The target was a phosphoesterase from Bacillota, or possibly one domain of that protein. Its binding site lay mostly on a loop that presents neighbouring phenylalanines followed by a stretch rich in charged residues. The binder was a nanobody of 120 residues.

Target sequence: MKVLIVSDTHGKENTLDEVLLRETPFDVLIHCGDVEGQEDYLEAALDCPAYIVAGNNDFFSDLDRELEIDLAGTKVLITHGHNYGVSLDPAELIDEAASRGISVVFFGHTHKPVILRRGNITAVNPGSLSYPRQEGRTPSYAVLDIDRQGKFHFKIKYMTA

Starting nanobody: QVQLQESGGGLVQAGGSLRLSCAASGSGFSIYAMGWYRQAPGKQRELVAAISDDGRTKYANSVKGRFTISRDNAANTVYLQMNSLKPEDTAVYYCNVRVEYPDRRTGSYWGQGTQVTVSS

Predicted complex (target, then binder):
Amino acid sequence: MKVLIVSDTHGKENTLDEVLLRETPFDVLIHCGDVEGQEDYLEAALDCPAYIVAGNNDFFSDLDRELEIDLAGTKVLITHGHNYGVSLDPAELIDEAASRGISVVFFGHTHKPVILRRGNITAVNPGSLSYPRQEGRTPSYAVLDIDRQGKFHFKIKYMTA
Amino acid sequence: QVQLQESGGGLVQAGGSLRLSCAASGSGFSIYAMGWYRQAPGKQRELVAAISDDGRTKYANSVKGRFTISRDNAANTVYLQMNSLKPEDTAVYYCNVRVEYPDRRTGSYWGQGTQVTVSS
């Protein structure tokens, strides 16, 4: 199973469209928020499920603020993370996942890609395709490959210019 | 359950001001956003202004610089200060409140509407 994870696209389509084309085929899309009106576009453009949460700039949309989903038998939390103070420290978000028995968390908001492991919990931020904030400022996203044994393999990928 | 009490509408001359208010009551939820939509006869309902629980605001382009949204979190009340009113602002104004429940599900609640009429 291949899962494409993007975040913080802020209504910009160019880089998002390139990533969708580059990573096709994939089985699931996850968008960690600040989608700013692209939710209908993504639903129309994709032949696979799309799980999209509201970011801080989507505060008055009809999107859910969080989603708990099942990926190949593993419970996963999807949130933008702004309600958990992830700009300062993802610790509150990780503690919340732990309290729910959730081992995998996808988040956004910081515009900086990261794969963070604490205990049995993996927290993944794909960064931003539109407004990257890490050194080098290259648009980024994440890919999750779930193998036949159900093991999760995470990778941050960059749109090199 | 969320209950909404709207007030502040009426008739005003062009260039005048009105202040709308919407108080939310009830228990078992937290309010993460509040705002105002409006609907003129024969037109679609449109967003006017919204404010989040952390103070972020959003305005329709047609009201920027004239309208100001604010909230009192302790009173669960949102206000819309409408200045420099124009005849095109004539509409029914609907309060909308967005809530989150302890199970993280969300809900959206509408007021009954408040008529605002701006005469030339």
């Amino acid at each position: 199973m291949k899962v494409l994870i993007v975040s913080d696209t802020h209504g910009k389509e160019n880089t998002l469209d390139e990533v969708l084309l580059r990573e096709t085929p994939f089985d699931v899309l996850i968008h960690c928020g600040d989608v700013e009106g692209q939710e209908d576009y993504l639903e129309a453009a994709l032949d696979c499920p799309a799980y999209i949460v509201a970011g801080n700039n989507d505060f008055f949309s009809d999107l859910d603020r969080e989603l708990e989903i099942d990926l190949a038998g593993t419970k996963v939390l999807i949130t933008h993370g702004h309600n958990y103070g992830v700009s300062l420290d993802p610790a509150e978000l990780i503690d919340e996942a732990a309290s729910r028995g959730i081992s995998v968390v996808f988040f956004g908001h910081t515009h900086k890609p990261v794969i963070l492991r604490r205990g049995n919990i993996t927290a993944v931020n794909p960064g931003s395709l539109s407004y990257p904030r890490q050194e080098g400022r290259t648009p980024s996203y994440a890919v999750l490959d779930i193998d036949r044994q159900g093991k999760f393999h995470f990778k941050i990928k960059y749109m090199t210019a | 359950q969320v209950q909404l009490q709207e007030s502040g509408g009426g008739l005003v001359q062009a260039g005048g001001s009105l202040r709308l208010s919407c108080a939310a009551s009830g228990s078992g939820f937290s309010i993460y956003a509040m705002g105002w939509y409006r609907q003129a006869p024969g037109k679609q309902r449109e967003l006017v202004a919204a404010i989040s629980d952390d103070g972020r605001t959003k305005y329709a382009n047609s009201v920027k610089g004239r309208f100001t949204i604010s909230r009192d979190n302790a009173a669960n009340t949102v206000y819309l200060q409408m200045n420099s009113l124009k005849p095109e602002d004539t509409a029914v104004y609907y309060c909308n409140v967005r809530v989150e429940y302890p199970d993280r599900r969300t809900g959206s609640y509408w007021g009954q509407g408040t008529q605002v009429t701006v005469s030339s």

All structures and effects on binding described here were predicted by computation, not measured. Residues are numbered sequentially along each chain, without an antibody numbering scheme. Each variant was made from, and compared with, the best design up to that point, called the template.

## Variant 1: E100Y

Glu100, in the binder's CDR3, only grazed target Arg65. Substitution with tyrosine ranked worse. The variant could not be placed reliably on the target, so its contacts were unknown. A negative charge near Arg65 may have mattered more than the light contact suggested.

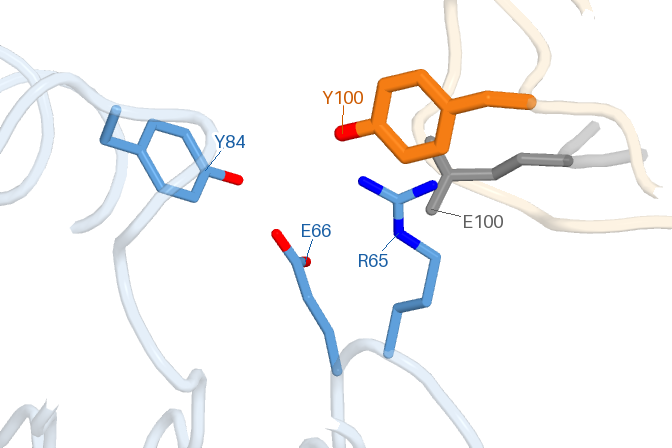
E100Y with target Arg65, Glu66 and Tyr84, showing the old side chain in gray, the new one in orange and target residues in blue. These views use one predicted model apiece and draw its polar contacts as dashes; the text counts only contacts that most of the models share.

## Variant 2: G35F

Gly35 in CDR1 lay just within reach of target Phe60. Phenylalanine here was disfavored by the calculation, and no dependable pose emerged. Glycine has no side chain, and the added ring probably took up space needed by Phe60 or by neighbouring binder residues.

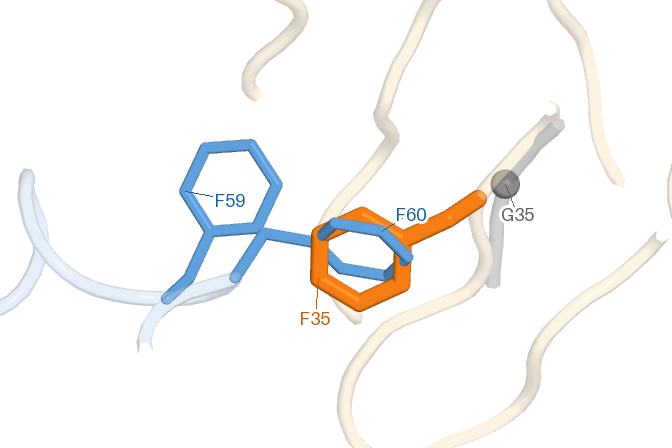
G35F laid onto the template's pose, with target Phe59 and Phe60.

## Variant 3: Y32F and G35Y

In CDR1, Tyr32 packed against target Arg65, while Gly35 brushed Phe60. Removing the hydroxyl from the first and making the second a tyrosine came out behind in the prediction. The binding mode was uncertain. Crowding at position 35 would fit the previous result, but Y32F may also have contributed.

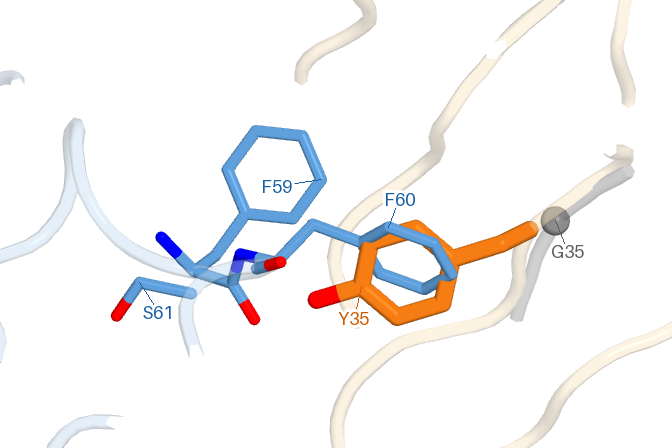
G35Y laid onto the template's pose, with target Phe59, Phe60 and Ser61.

## Variant 4: R104N

Arg104 in CDR3 rested on target Glu66 and formed a salt bridge with target Glu96, although it also lay near the like charge of target Arg100. Asparagine was expected to reduce affinity. No trustworthy complex was obtained, but a short, neutral amide would presumably serve those glutamates less well.

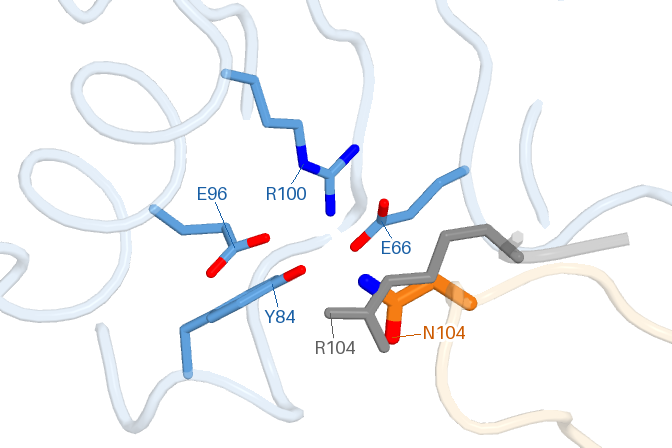
R104N with target Glu66, Tyr84, Glu96 and Arg100.

## Variant 5: R104E

The same arginine, lying among target Glu66, Glu96 and Arg100, had its charge reversed. This was computed to be unfavorable, and the pose was unresolved. Any attraction to target Arg100 apparently failed to make up for losing a long, positive side chain near the glutamates.

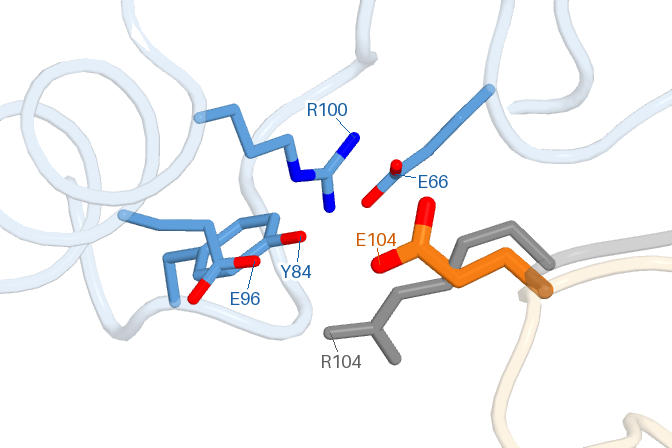
R104E laid onto the template's pose, with target Glu66, Tyr84, Glu96 and Arg100.

## Variant 6: Y32E and E100D

Binder Tyr32 and Glu100 both met target Arg65, the former by packing and the latter only marginally. Substituting glutamate and aspartate, respectively, ranked worse and gave no reliable placement. Acids might seem natural partners for arginine, but the pair gave up an aromatic surface and some reach, and either loss could have mattered.

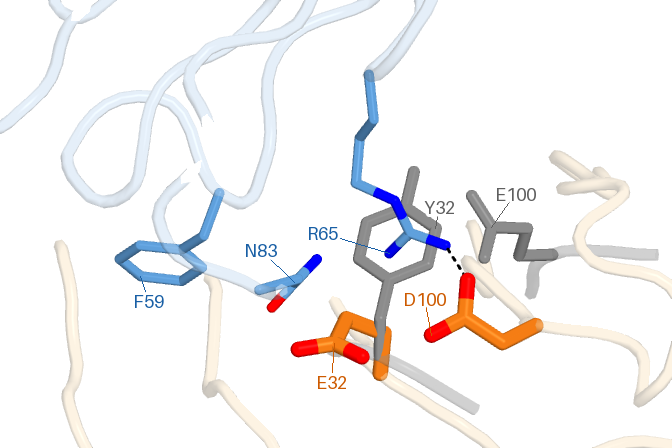
Y32E and E100D with target Phe59, Arg65 and Asn83.

## Variant 7: R98K

Arg98 in CDR3 packed on target Phe60, hydrogen-bonded to the backbone of Phe60 and Ser61, and formed a salt bridge with Asp62. Lysine was expected to enhance affinity, and this variant became the template. Lys98 kept the packing and the salt bridge but lost the backbone hydrogen bonds, while binder Thr106 gained a hydrogen bond to target Asp64. The slimmer side chain may have let CDR3 settle better while still supplying the charge.

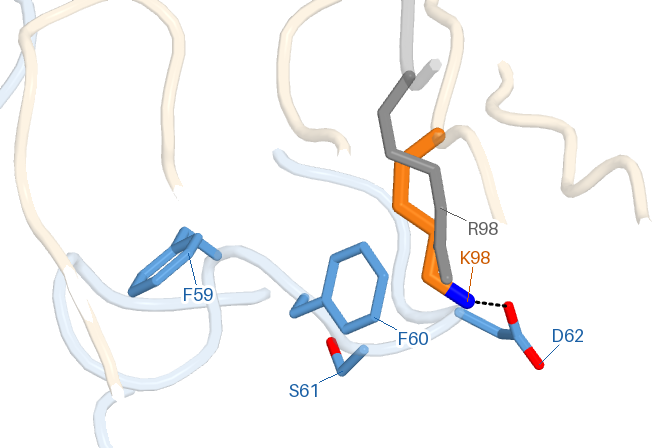
R98K with target Phe59, Phe60, Ser61 and Asp62.

## Variant 8: G35V and R104S

Binder Gly35 still skimmed target Phe60, whereas Arg104 was now notable only for its proximity to target Arg100. Valine and serine at these positions came out far behind in the prediction, with no credible pose. Both positions had already resisted change, so neither substitution could be singled out.

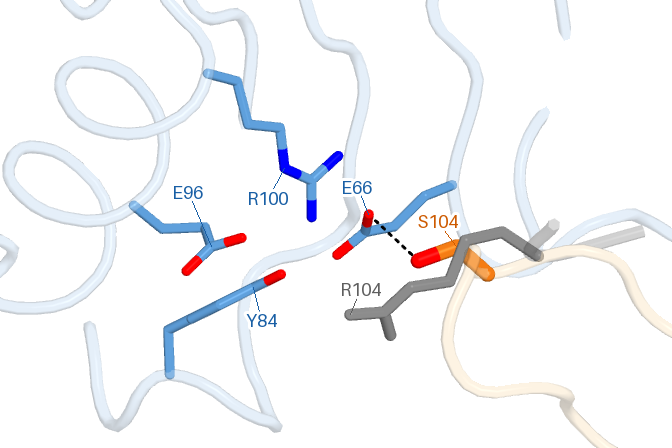
R104S with target Glu66, Tyr84, Glu96 and Arg100.

## Variant 9: I51V and T106V

Ile51 in CDR2 made glancing contact with target Phe59, and Thr106 in CDR3 hydrogen-bonded to Asp64 and packed on Arg65. Valine at both positions was favored by the calculation, and both substitutions were carried forward. Val51 remained peripheral, while Val106 lost the hydrogen bond but packed against both Asp64 and Arg65. Charged residues also offer carbon surfaces, which may have suited a methyl group better than a hydroxyl. The contacts pointed toward T106V, but neither substitution was tested alone.

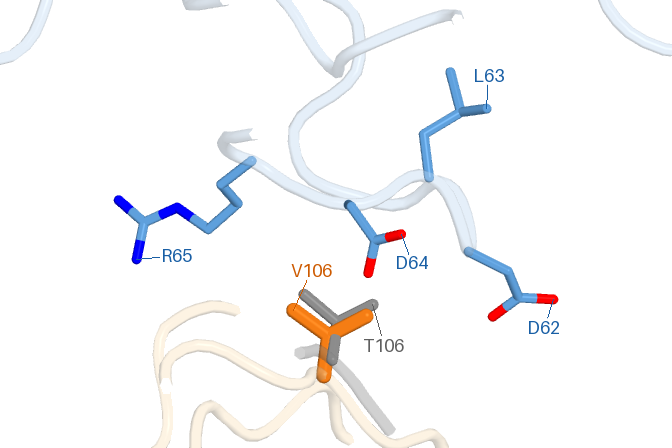
T106V with target Asp62, Leu63, Asp64 and Arg65.

## Variant 10: R56L

Arg56 in the binder's CDR2 lay against target Asn56 and Phe59. Leucine ranked worse. It packed on the same residues, so the contacts did not explain the difference. Arginine's reach or charge may have been useful beside the aromatic ring.

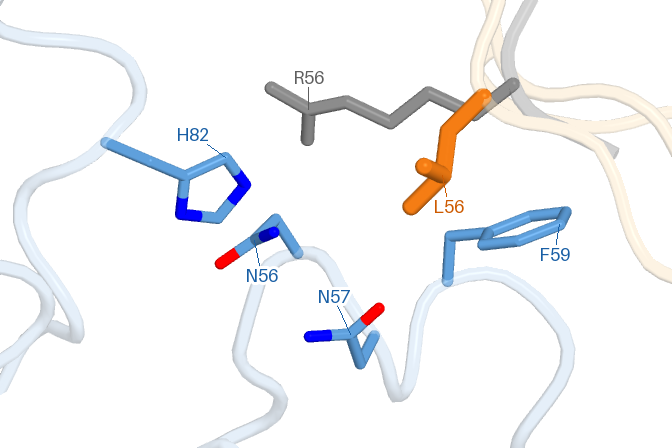
R56L with target Asn56, Asn57, Phe59 and His82.

## Variant 11: G35L and V51W

Binder Gly35 and Val51 lightly touched target Phe60 and Phe59, respectively. Enlarging them to leucine and tryptophan was computed to be strongly unfavorable, and the complex could not be modelled with confidence. Position 51 usually faces the nanobody's core, so tryptophan may have disturbed CDR2, on top of any crowding at position 35.

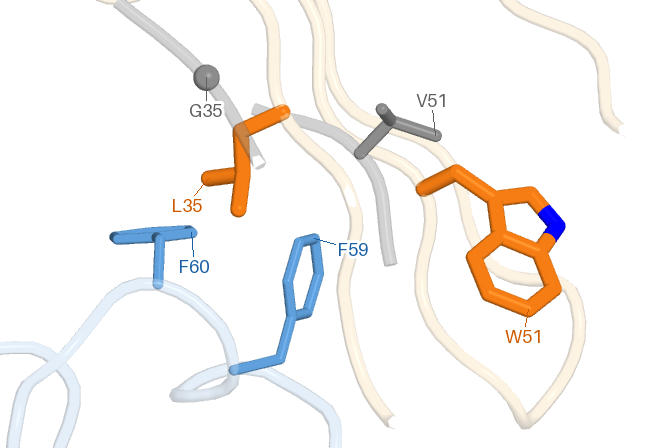
G35L and V51W with target Phe59 and Phe60.

## Variant 12: G35I and S52Y

Gly35 sat at the edge of target Phe60, and Ser52 in CDR2 packed against Phe59. Isoleucine and tyrosine in their places were expected to reduce affinity greatly. No convincing pose was found. Either could have obstructed the approach of the target's rings.

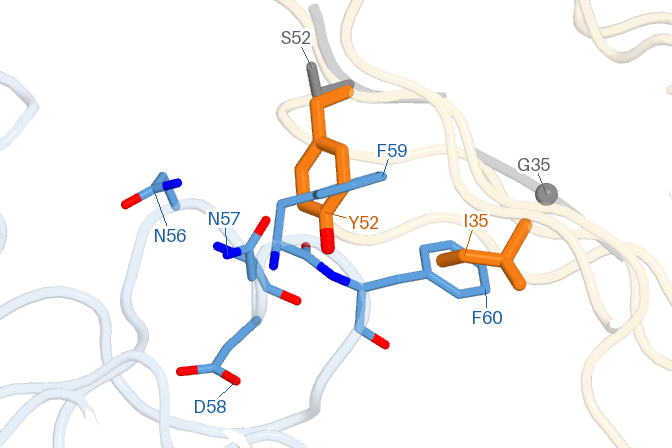
S52Y and G35I laid onto the template's pose, with target Asn56, Asn57, Asp58, Phe59 and Phe60.

## Variant 13: A50L

Ala50 in CDR2 packed against both target Phe59 and Phe60. Leucine ranked far worse and left the binding mode undetermined. Although leucine is chemically a good partner for phenylalanine, it may have been too large for the template's arrangement.

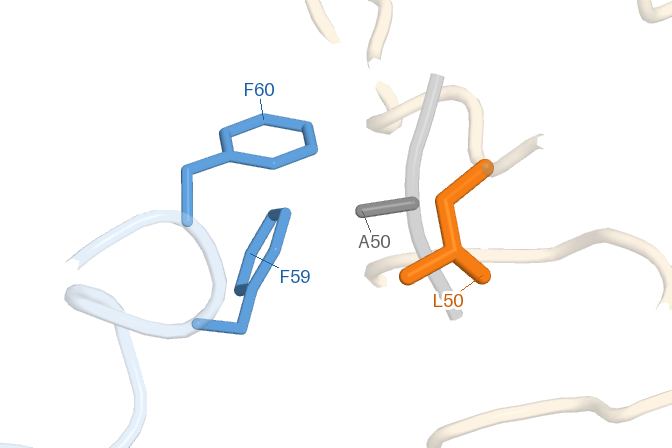
A50L with target Phe59 and Phe60.

## Variant 14: R104G

Binder Arg104, still near target Arg100, was replaced with glycine. The calculation strongly disfavored this variant and gave no secure placement. The template's contacts did not explain the loss, since removing a like charge should have helped. Arginine may have supported the shape of CDR3 or its general attraction to the acidic site.

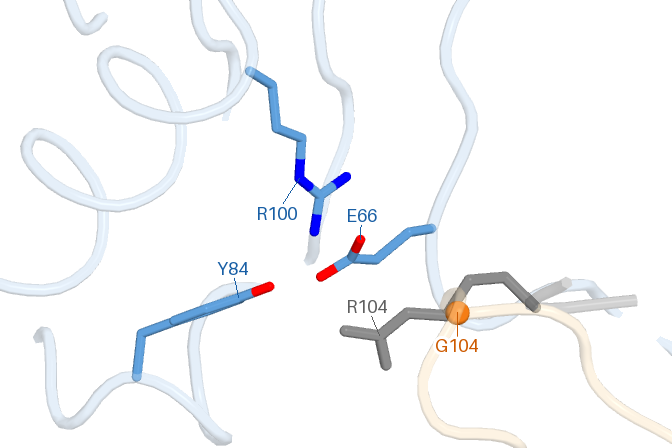
R104G with target Glu66, Tyr84 and Arg100.

## Variant 15: A50L and D103N

Binder Ala50, against target Phe59 and Phe60, again became leucine, while Asp103 in CDR3, which had no consistent target contact, became asparagine. The pair came out ahead in the prediction and became the template.

The pose shifted. Leu50 packed on target Phe60, and Asn103 grazed Glu66. Binder Ser52 and Arg56 gained packing on Phe60, and Tyr32 gained a hydrogen bond to the backbone of target Ser61. Framework Tyr37 and Leu47 lost their contact with Phe60, as Ala33 did with Phe59.

Because A50L alone had ranked far worse on the same template, D103N made the difference in the presence of leucine. Removing a negative charge near Glu66 may have allowed a pose with room for Leu50. Whether D103N would have helped alone was not tested.

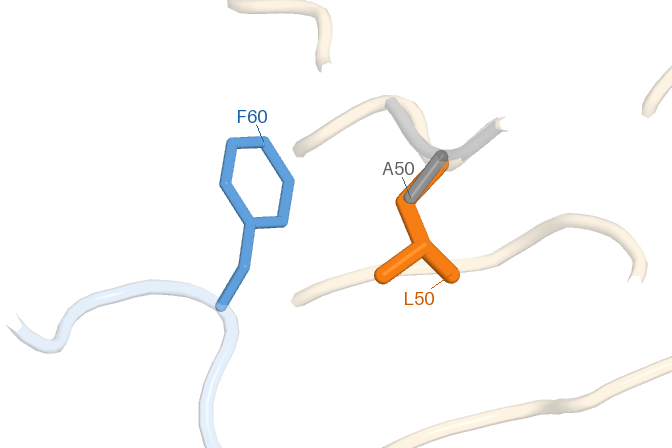
A50L with target Phe60, with the old binder laid onto the new pose.

## Variant 16: E100D and S108Y

In CDR3, Glu100 now packed on target Arg65, and Ser108 just reached Asp62. Aspartate and tyrosine at these positions were computed to be highly unfavorable, with no dependable pose. The shorter acid may have fallen short of Arg65, or the ring may have crowded the target loop.

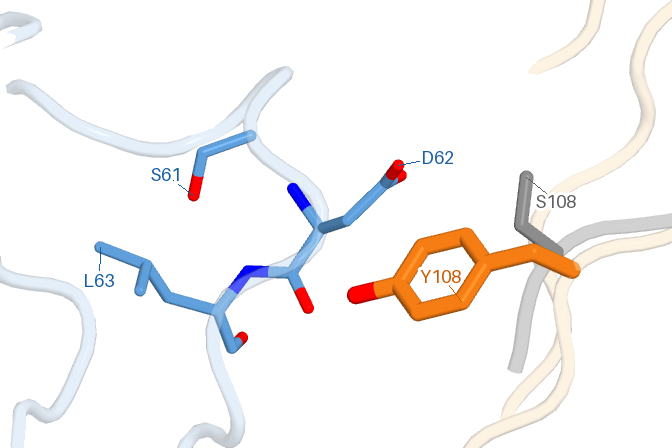
S108Y laid onto the template's pose, with target Ser61, Asp62 and Leu63.

## Variant 17: A33M

Ala33 in CDR1 packed directly against target Phe60. Methionine ranked far worse, and its position on the target remained uncertain. A methyl group probably already filled the space beside the ring.

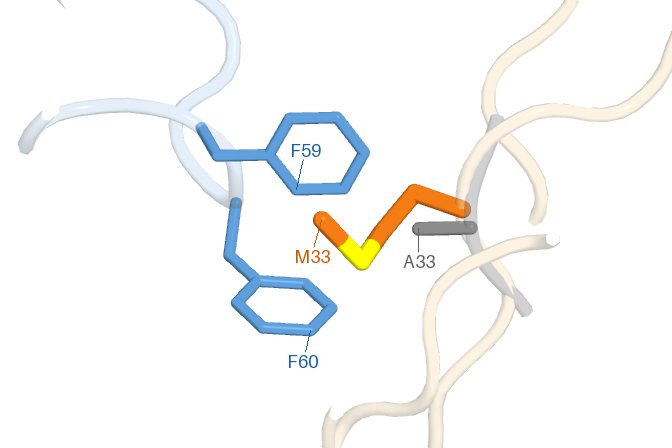
A33M laid onto the template's pose, with target Phe59 and Phe60.

## Variant 18: R56W

Binder Arg56 now lay against both target Phe59 and Phe60. Tryptophan was expected to reduce affinity. It retained only a faint contact with Phe60. Taken with R56L, this suggested that a long, flexible, positive side chain suited the position better than a hydrophobic one.

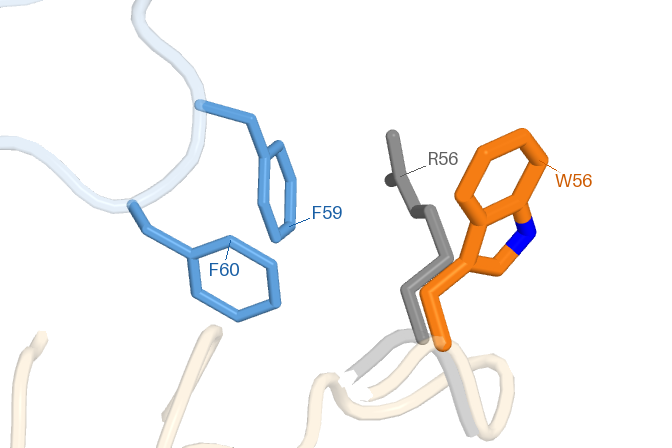
R56W with target Phe59 and Phe60.

## The resulting design

The best design was variant 15, which carried A50L, I51V, R98K, D103N and T106V. It ranked far better than the starting nanobody, and its interface was predicted with confidence.

Final sequence: QVQLQESGGGLVQAGGSLRLSCAASGSGFSIYAMGWYRQAPGKQRELVALVSDDGRTKYANSVKGRFTISRDNAANTVYLQMNSLKPEDTAVYYCNVKVEYPNRRVGSYWGQGTQVTVSS

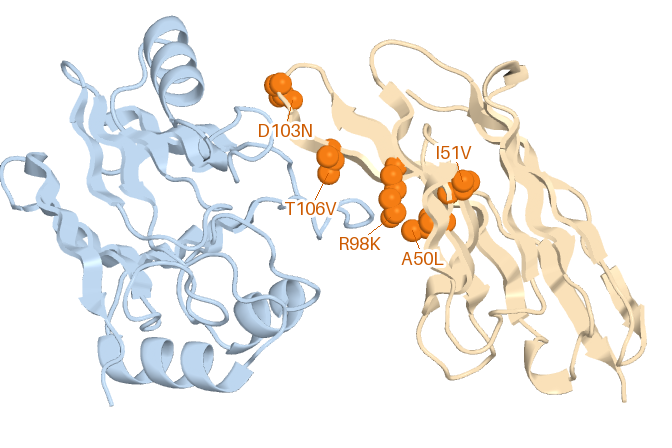
The final complex, with the target in pale blue, the binder in pale orange and side chains that differ from the start as orange spheres.

## What the predictions favored

Target Phe60 was the centre of the modelled interface, surrounded by binder Ala33, Leu50, Ser52, Arg56, Lys58 and Lys98. Tyr32, Ser52 and Arg56 covered Phe59, and Tyr32 also touched Arg65 and hydrogen-bonded to the Ser61 backbone. The predictions favored keeping alanine at 33, glycine at 35 and arginine at 56. Leucine at 50 was favored only alongside Asn103.

CDR3 engaged the charged stretch of the target. Lys98, preferred over arginine, paired with Asp62, and Glu100 packed on Arg65. Arg104 formed a salt bridge with Glu66, and its backbone hydrogen-bonded to that of Arg65 and Glu66. Arg105 rested on Asp64 and Leu67, while Val106 packed along Asp62 to Arg65, with a backbone hydrogen bond to Asp64.

Overall, the predictions favored close packing around the phenylalanines, long positive side chains at 98 and 104, a neutral residue at 103 beside Leu50, and a compact nonpolar one at 106. They disfavored every variant that replaced Gly35, Glu100 or Arg104, and every one that introduced a new aromatic residue, although many of these substitutions were tested only in pairs.